Student: What chemical problem does this site on TyeA, from Oceanospirillales, pose for a minibinder?

The target is: MLEAEIKKGVLIEEVLRLLNQRWISASDVEGIPDKMGVQDDLSIKIFVLNQVLETFRKIPDQYFKEAEHRENILEASQEALDDLIEQEEEEEFEDEDDDDDFDMDFDI

The starting binder is: SSEKEEIKEKVERLLAEFRRAPSPSEGMKKELYRILKEAAPIMPEGKKLIVERAMIKVQSDDFSPAQFLYIIEFLLSIL

Predicted complex (target, then binder):
Amino acid sequence: MLEAEIKKGVLIEEVLRLLNQRWISASDVEGIPDKMGVQDDLSIKIFVLNQVLETFRKIPDQYFKEAEHRENILEASQEALDDLIEQEEEEEFEDEDDDDDFDMDFDI
Amino acid sequence: SSEKEEIKEKVERLLAEFRRAPSPSEGMKKELYRILKEAAPIMPEGKKLIVERAMIKVQSDDFSPAQFLYIIEFLLSIL
Repeated sequence: MLEAEIKKGVLIEEVLRLLNQRWISASDVEGIPDKMGVQDDLSIKIFVLNQVLETFRKIPDQYFKEAEHRENILEASQEALDDLIEQEEEEEFEDEDDDDDFDMDFDI
Repeated sequence: SSEKEEIKEKVERLLAEFRRAPSPSEGMKKELYRILKEAAPIMPEGKKLIVERAMIKVQSDDFSPAQFLYIIEFLLSIL
């Protein structure tokens, strides 16, 4: 319970910080789960980034300080999420290699 | 109703006022701070800490309309 609330606190502080950054990258968003201490759980990282993306989507463009600020935050957040989803697909493929992976080691 | 419901009504009125303005006035920021101060003691310990950190953020020189809305939505989610 307390550990979960501490993680929520870190998430909220990072969201507040990014909302004021003029330019953010996908790596800035990908760093949020690391700061929360959930870097080793890909499913939780994806859940967190989905929450971050939805949070930014709820904020109308007019409340951002700069033109294109909302667009930049949304693009960076989507790119970060896409990177993690791609990583999850790769891990699932590796897990499915128990029986049939020999065929994929050949150039077929 | 309960203290939570009274505080929730204050948040909803502040949100309505905010949406009618181009940005939060100093008065709106002071009201948000006051609402957070009222909410902190009625929260469980973990949420109390988060509310107290939000109080600090509301007082910062670079506090923005996007951050204002985010803290309001956070309050509505816990009340």

Tutor: The binder must cover a greasy, largely helical patch while satisfying the polar groups around it. The target's Ile12, Val15, Leu16, Leu19, Ile59 and Tyr63 offer hydrophobic surface, bordered by Glu5, Lys8, Glu13 and Asn20. The binder meets them mainly with helices 3 and 4 and the loop between. All structures and binding outcomes here are computed, with none measured.

Student: With the start as our baseline, is tyrosine in place of Phe18, with methionine in place of Ser64, bad news for binding?

Tutor: Yes, predicted binding is weaker. Either ring at binder position 18, in helix 1, rests on the target's Tyr63. In the loop, methionine trades serine's hydrogen bond to target Asn20 and contact with Lys65 for contact with His69. Losing that bond may matter, though the binder's Lys57 gains one to Asn20.

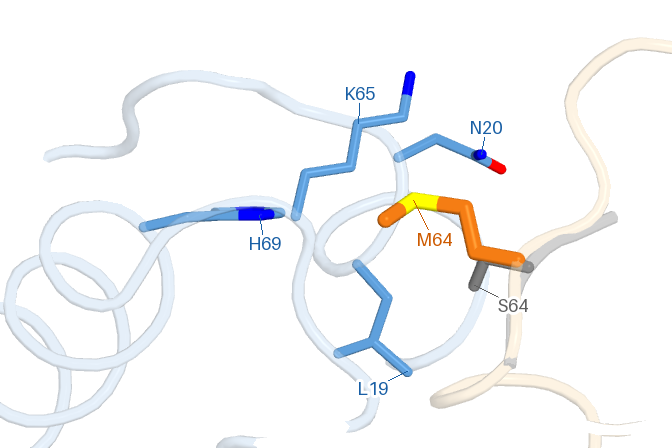
Methionine in place of binder Ser64 near target Asn20, Lys65 and His69, with the old side chain gray, the new one orange and target residues blue. Here and below, any dashes link polar atoms that lie close in one sampled model; the description keeps to bonds found in a majority of the models.

Student: Does a design with aspartate in place of Arg53, valine in place of Gln67 and glutamine in place of Leu69 lose affinity?

Tutor: Yes, predicted affinity falls sharply, and no reliable pose emerges. In the baseline, helix 3's Arg53 pairs with target Glu13, which aspartate would probably repel. On helix 4, Gln67 hydrogen-bonds to target Asn20 and the Leu16 backbone, which valine's side chain cannot do, and Leu69 covers target Ile59 and Tyr63. Any of the three could be responsible.

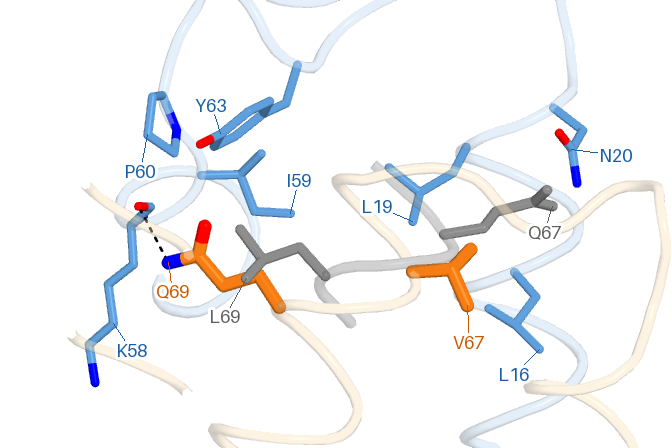
Valine in place of binder Gln67 and glutamine in place of Leu69, with target Leu16, Asn20, Ile59 and Tyr63.

Student: How does tryptophan in place of Phe18, with phenylalanine in place of Ile50, rank against the baseline?

Tutor: Far below it in the predictions, without a trustworthy pose. Ile50, on helix 3, normally lies against the target's Lys8, Gly9 and Ile12. Glycine lets helices approach closely, so a ring might not fit; tryptophan could also crowd target Tyr63.

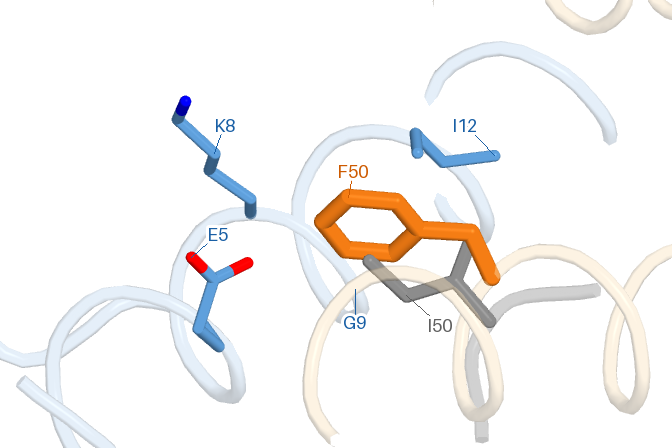
Phenylalanine in place of binder Ile50, near target Lys8, Gly9 and Ile12.

Student: Are alanine in place of Lys47, alanine in place of Ser64 and tryptophan in place of Gln67 bad news?

Tutor: Yes, very bad news for predicted binding, and the pose is uncertain. The mutations remove helix 3's lysine beside target Glu5 and two side chains that hydrogen-bond to target Asn20. A bulky indole may also be hard to accommodate there.

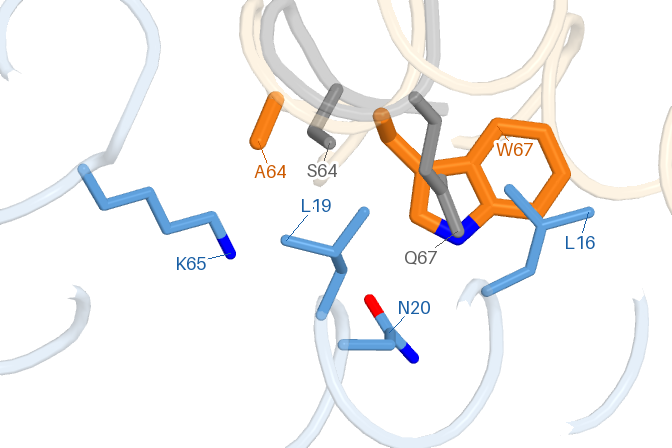
Tryptophan in place of binder Gln67 and alanine in place of Ser64, near target Leu16, Leu19, Asn20 and Lys65.

Student: Does asparagine in place of Pro65, with phenylalanine in place of Leu69, cost affinity?

Tutor: No, predicted affinity rises, and this becomes the baseline. Both sit on helix 4. Asparagine touches target Tyr63 as proline does, while phenylalanine keeps leucine's contacts with Ile59 and Tyr63 and also reaches Pro60. The broader ring plausibly covers this hydrophobic corner better, although the mutations come as a pair.

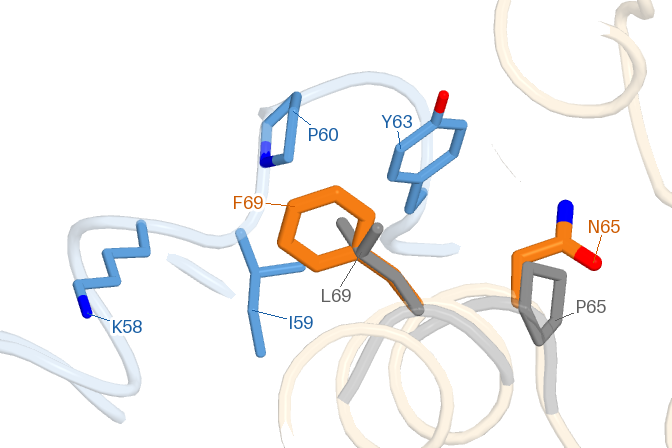
Phenylalanine in place of binder Leu69 and asparagine in place of Pro65, beside target Ile59, Pro60 and Tyr63.

Student: Where does glutamate in place of Arg19, with lysine in place of Arg53, rank?

Tutor: Above the baseline in predicted binding, so both carry forward. Lysine preserves the salt bridge to target Glu13, and binder position 19, in helix 1, only grazes target Tyr63 either way. The contacts leave the gain unexplained.

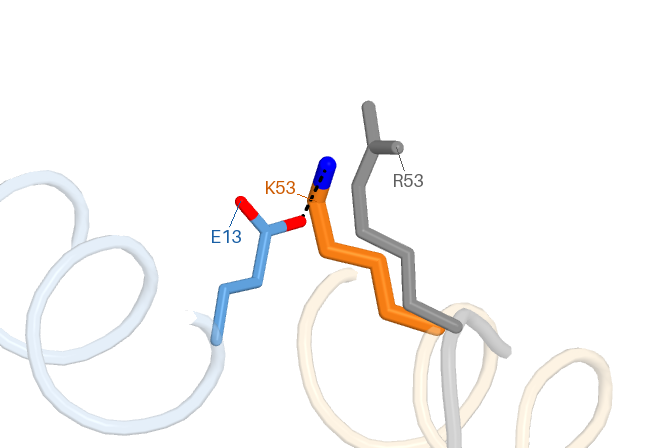
Lysine in place of binder Arg53, beside target Glu13.

Student: Is leucine in place of Glu19, with glutamate in place of Ser64, bad news?

Tutor: Yes, predicted binding is much weaker. Leucine still only brushes target Tyr63. The new glutamate forms a salt bridge with target Arg22, but serine's hydrogen bond to Asn20 disappears, as does one from binder Asp62. Binder Tyr70 also loses target Leu19. An exposed charge pair may be poor compensation.

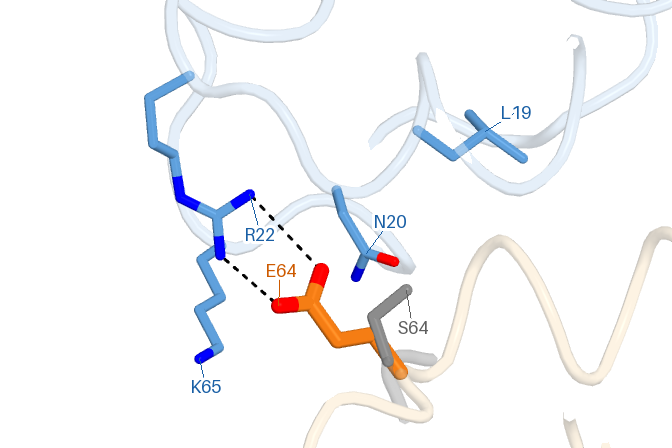
Glutamate in place of binder Ser64, near target Asn20 and Arg22.

Student: Does the binder lose affinity with alanine in place of its own Glu5 and leucine in place of Phe69?

Tutor: Yes, affinity is predicted to drop. Binder position 5, in helix 1, makes no steady contact before or after, while returning to leucine gives up target Pro60. That supports the ring's value, though an indirect effect of alanine remains possible.

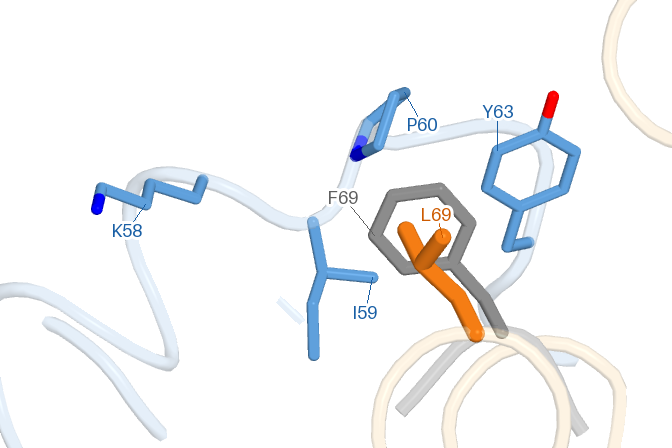
Leucine in place of binder Phe69, near target Ile59, Pro60 and Tyr63.

Student: How should tyrosine in place of Glu19, with methionine in place of Leu49, be ranked?

Tutor: Far below the baseline, by prediction. Tyrosine, like glutamate, scarcely meets target Tyr63, and neither residue at position 49 in helix 3 holds a steady contact. Binder Ala66 even gains contact with target Ile59, so the contacts don't account for the drop.

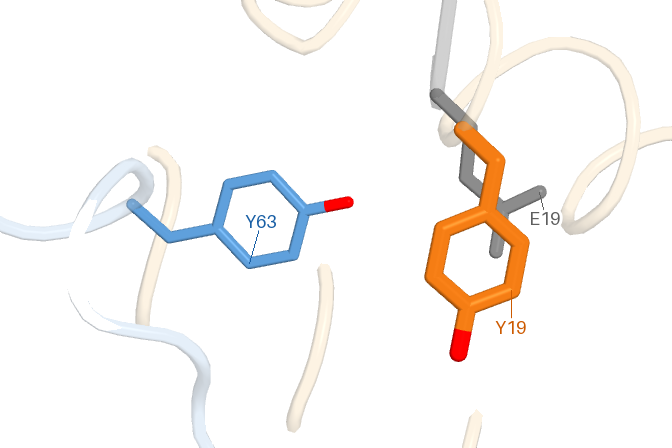
Tyrosine in place of binder Glu19, near target Tyr63.

Student: Is glutamine in place of Lys47, with leucine in place of Ala66, bad news?

Tutor: Yes, the predicted loss is large. Position 47 barely reaches target Glu5 either way. Ala66, on helix 4, touches target Phe64 and makes a backbone-to-backbone hydrogen bond with Tyr63. Leucine packs against target Leu19, Tyr63 and Phe64 but loses that bond, perhaps because its bulk holds the backbones apart.

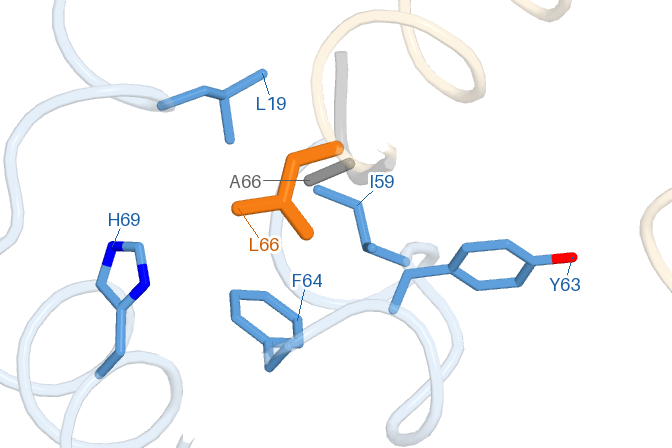
Leucine in place of binder Ala66, among target Leu19, Tyr63 and Phe64.

Student: Does methionine in place of Ile50, with isoleucine in place of Ala66, lower affinity?

Tutor: Yes, steeply in the predictions. Methionine keeps target Lys8 and Ile12 but leaves Gly9. Isoleucine contacts target Leu19, Ile59, Tyr63 and Phe64, yet the backbone bond is again missing, and binder Asp62, Asn65 and Gln67 each lose an interaction. Extra packing here seems to disturb the surrounding fit.

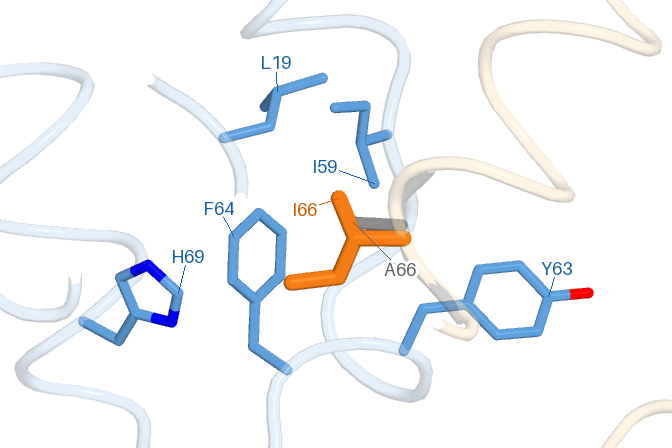
Isoleucine in place of binder Ala66, among target Leu19, Ile59, Tyr63 and Phe64.

Student: Where does isoleucine in place of Lys47, with tryptophan in place of Phe63, rank?

Tutor: Below the baseline for predicted binding. Isoleucine packs against target Lys8, whereas lysine skims Glu5. In the binder's loop, tryptophan just reaches target Leu16, where phenylalanine has no steady contact. Neighboring Asp62 loses a hydrogen bond to target Asn20, which may outweigh these additions.

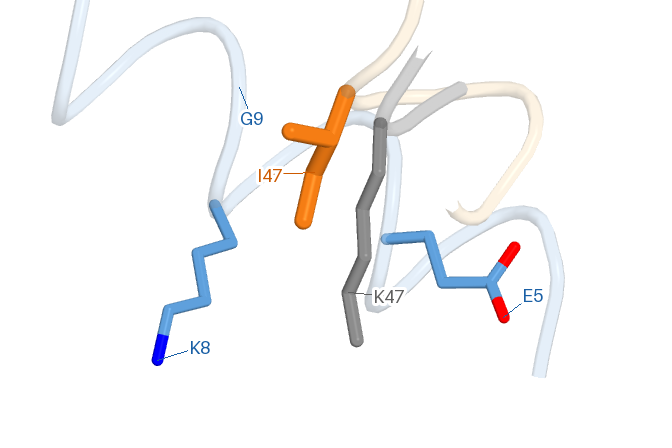
Isoleucine in place of binder Lys47 near target Glu5, Lys8 and Gly9, with the old binder overlaid on the new pose.

Student: Are histidine in place of Phe18, valine in place of Ile50 and tyrosine in place of Phe74 bad news?

Tutor: Yes, modelled binding weakens. Histidine still meets target Tyr63, and tyrosine, on helix 4, still meets Ile12. The shorter valine retains target Ile12 but loses Lys8 and Gly9. Binder Pro22 gains contacts with target Gln62 and Tyr63, but thinner packing at 50 or the more polar rings may cost more.

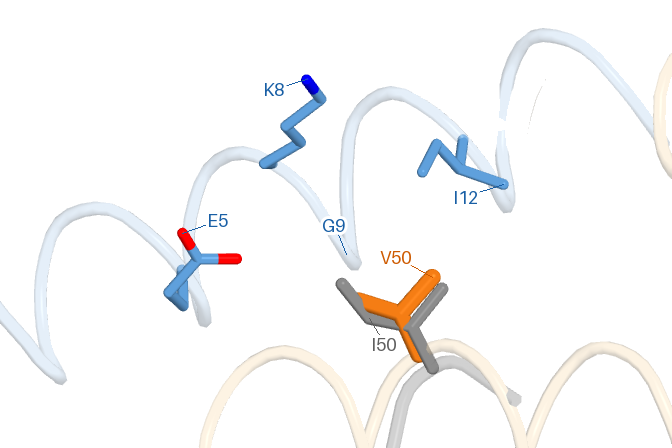
Valine in place of binder Ile50, near target Lys8, Gly9 and Ile12.

Student: Is affinity lost with threonine in place of Ser64, glutamate in place of Ser77 and leucine in place of Ile78?

Tutor: No, predicted affinity improves, giving a new baseline. Positions 77 and 78, at the end of helix 4, now lightly touch target Lys8, whose charge should suit glutamate. Thr64 only brushes target Asn20, and Asp62 loses a hydrogen bond to it, but binder Lys57 gains one. Serine's bond therefore looks replaceable. Binder Ala66 also reaches target Leu19, and no single mutation can take the credit.

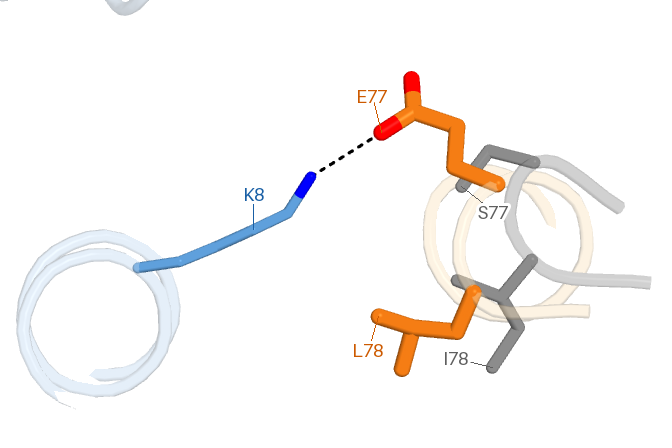
Glutamate in place of binder Ser77 and leucine in place of Ile78, near target Lys8.

Student: How does asparagine in place of Asp62, with glutamine in place of Phe69, rank?

Tutor: Far lower in predicted binding. Asparagine keeps the loop's backbone hydrogen bond to target Asn20, though it no longer packs there. Phenylalanine spans target Lys58, Ile59, Pro60 and Tyr63, while glutamine retains only Tyr63. Uncovering that hydrophobic corner is the likelier cause.

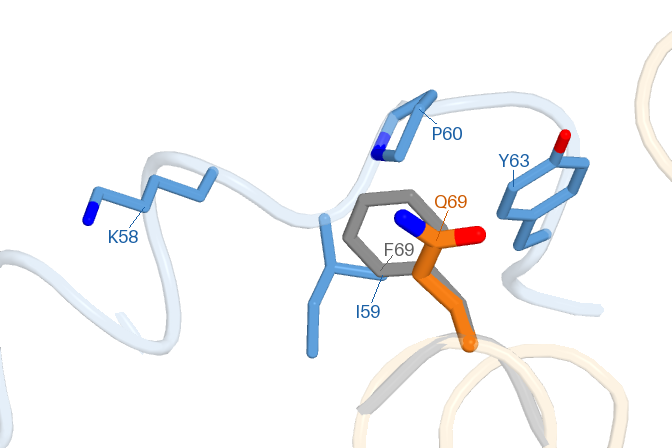
Glutamine in place of binder Phe69, near target Lys58, Ile59, Pro60 and Tyr63.

Student: Is methionine in place of Pro24, with valine in place of Phe74, bad news?

Tutor: No, it is good news for predicted binding, and both join the baseline. Loop position 24 has no steady target contact before or after, and valine still packs on target Ile12, so a ring appears unnecessary. Binder Ala66 gains packing on target Tyr63 while a few contacts elsewhere lapse, leaving the reason unclear.

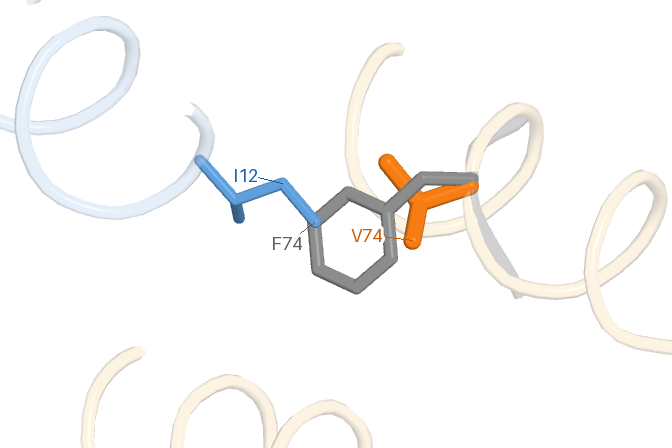
Valine in place of binder Phe74, beside target Ile12.

Student: Does arginine in place of Gly46, with arginine in place of Gln67, lose affinity?

Tutor: Yes, the computed loss is large. Arg67 keeps glutamine's hydrogen bonds to target Leu16 and Asn20. On helix 3, Arg46 packs against target Met1 and Glu5 but lacks glycine's backbone bond to Glu5. Binder Lys57 leaves target Asn20 for Glu13, and Lys53 loses its salt bridge there. Either arginine might drive this rearrangement.

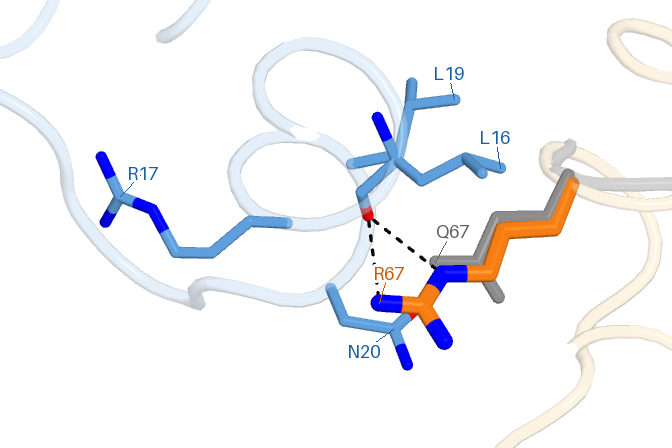
Arginine in place of binder Gln67, near target Leu16, Arg17, Leu19 and Asn20.

Student: Which design comes out best overall?

Tutor: The one that adds Met24 and Val74 to Glu19, Lys53, Thr64, Asn65, Phe69, Glu77 and Leu78. Its predicted binding is far better than the start's, with a confidently modelled interface.

Its sequence is: SSEKEEIKEKVERLLAEFERAPSMSEGMKKELYRILKEAAPIMPEGKKLIVEKAMIKVQSDDFTNAQFFYIIEVLLELL

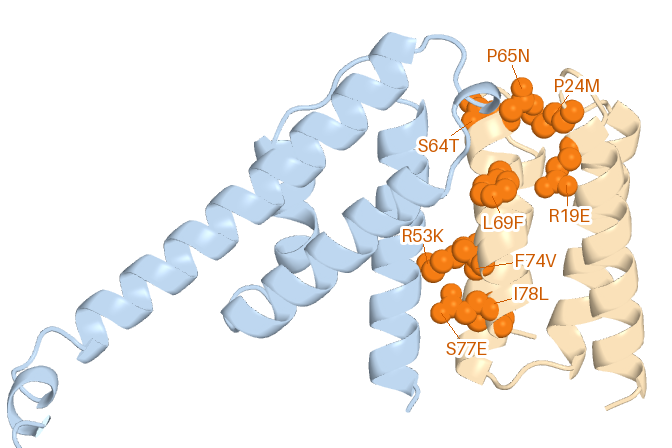
The final complex, with the target pale blue, the binder pale orange and side chains that differ from the start as orange spheres.

Student: So what does this target want from a binder?

Tutor: The predictions favor a hydrophobic helix 4 face: Phe69 over the target's Ile59, Pro60 and Tyr63, Tyr70 across Ile12, Val15 and Leu16, Ile71 on Leu16, and Val74 on Ile12. Binder Ile50 and Phe18 flank it, on target Ile12 and Tyr63 respectively. Small residues are favored at binder 66 and perhaps 46, where the backbone itself bonds to the target.

Around the rim, the binder's Gln67, Lys57 and Asp62 backbone hydrogen-bond to target Asn20, Lys53 pairs with target Glu13, and Glu77 with target Lys8. Since the mutations come in groups, these preferences are inferences. The predictions argue against bulk at binder 66, a smaller or polar residue at 69, replacing Glu19 with a greasy residue, and adding contacts at the expense of the hydrogen bonds around target Asn20 and Tyr63.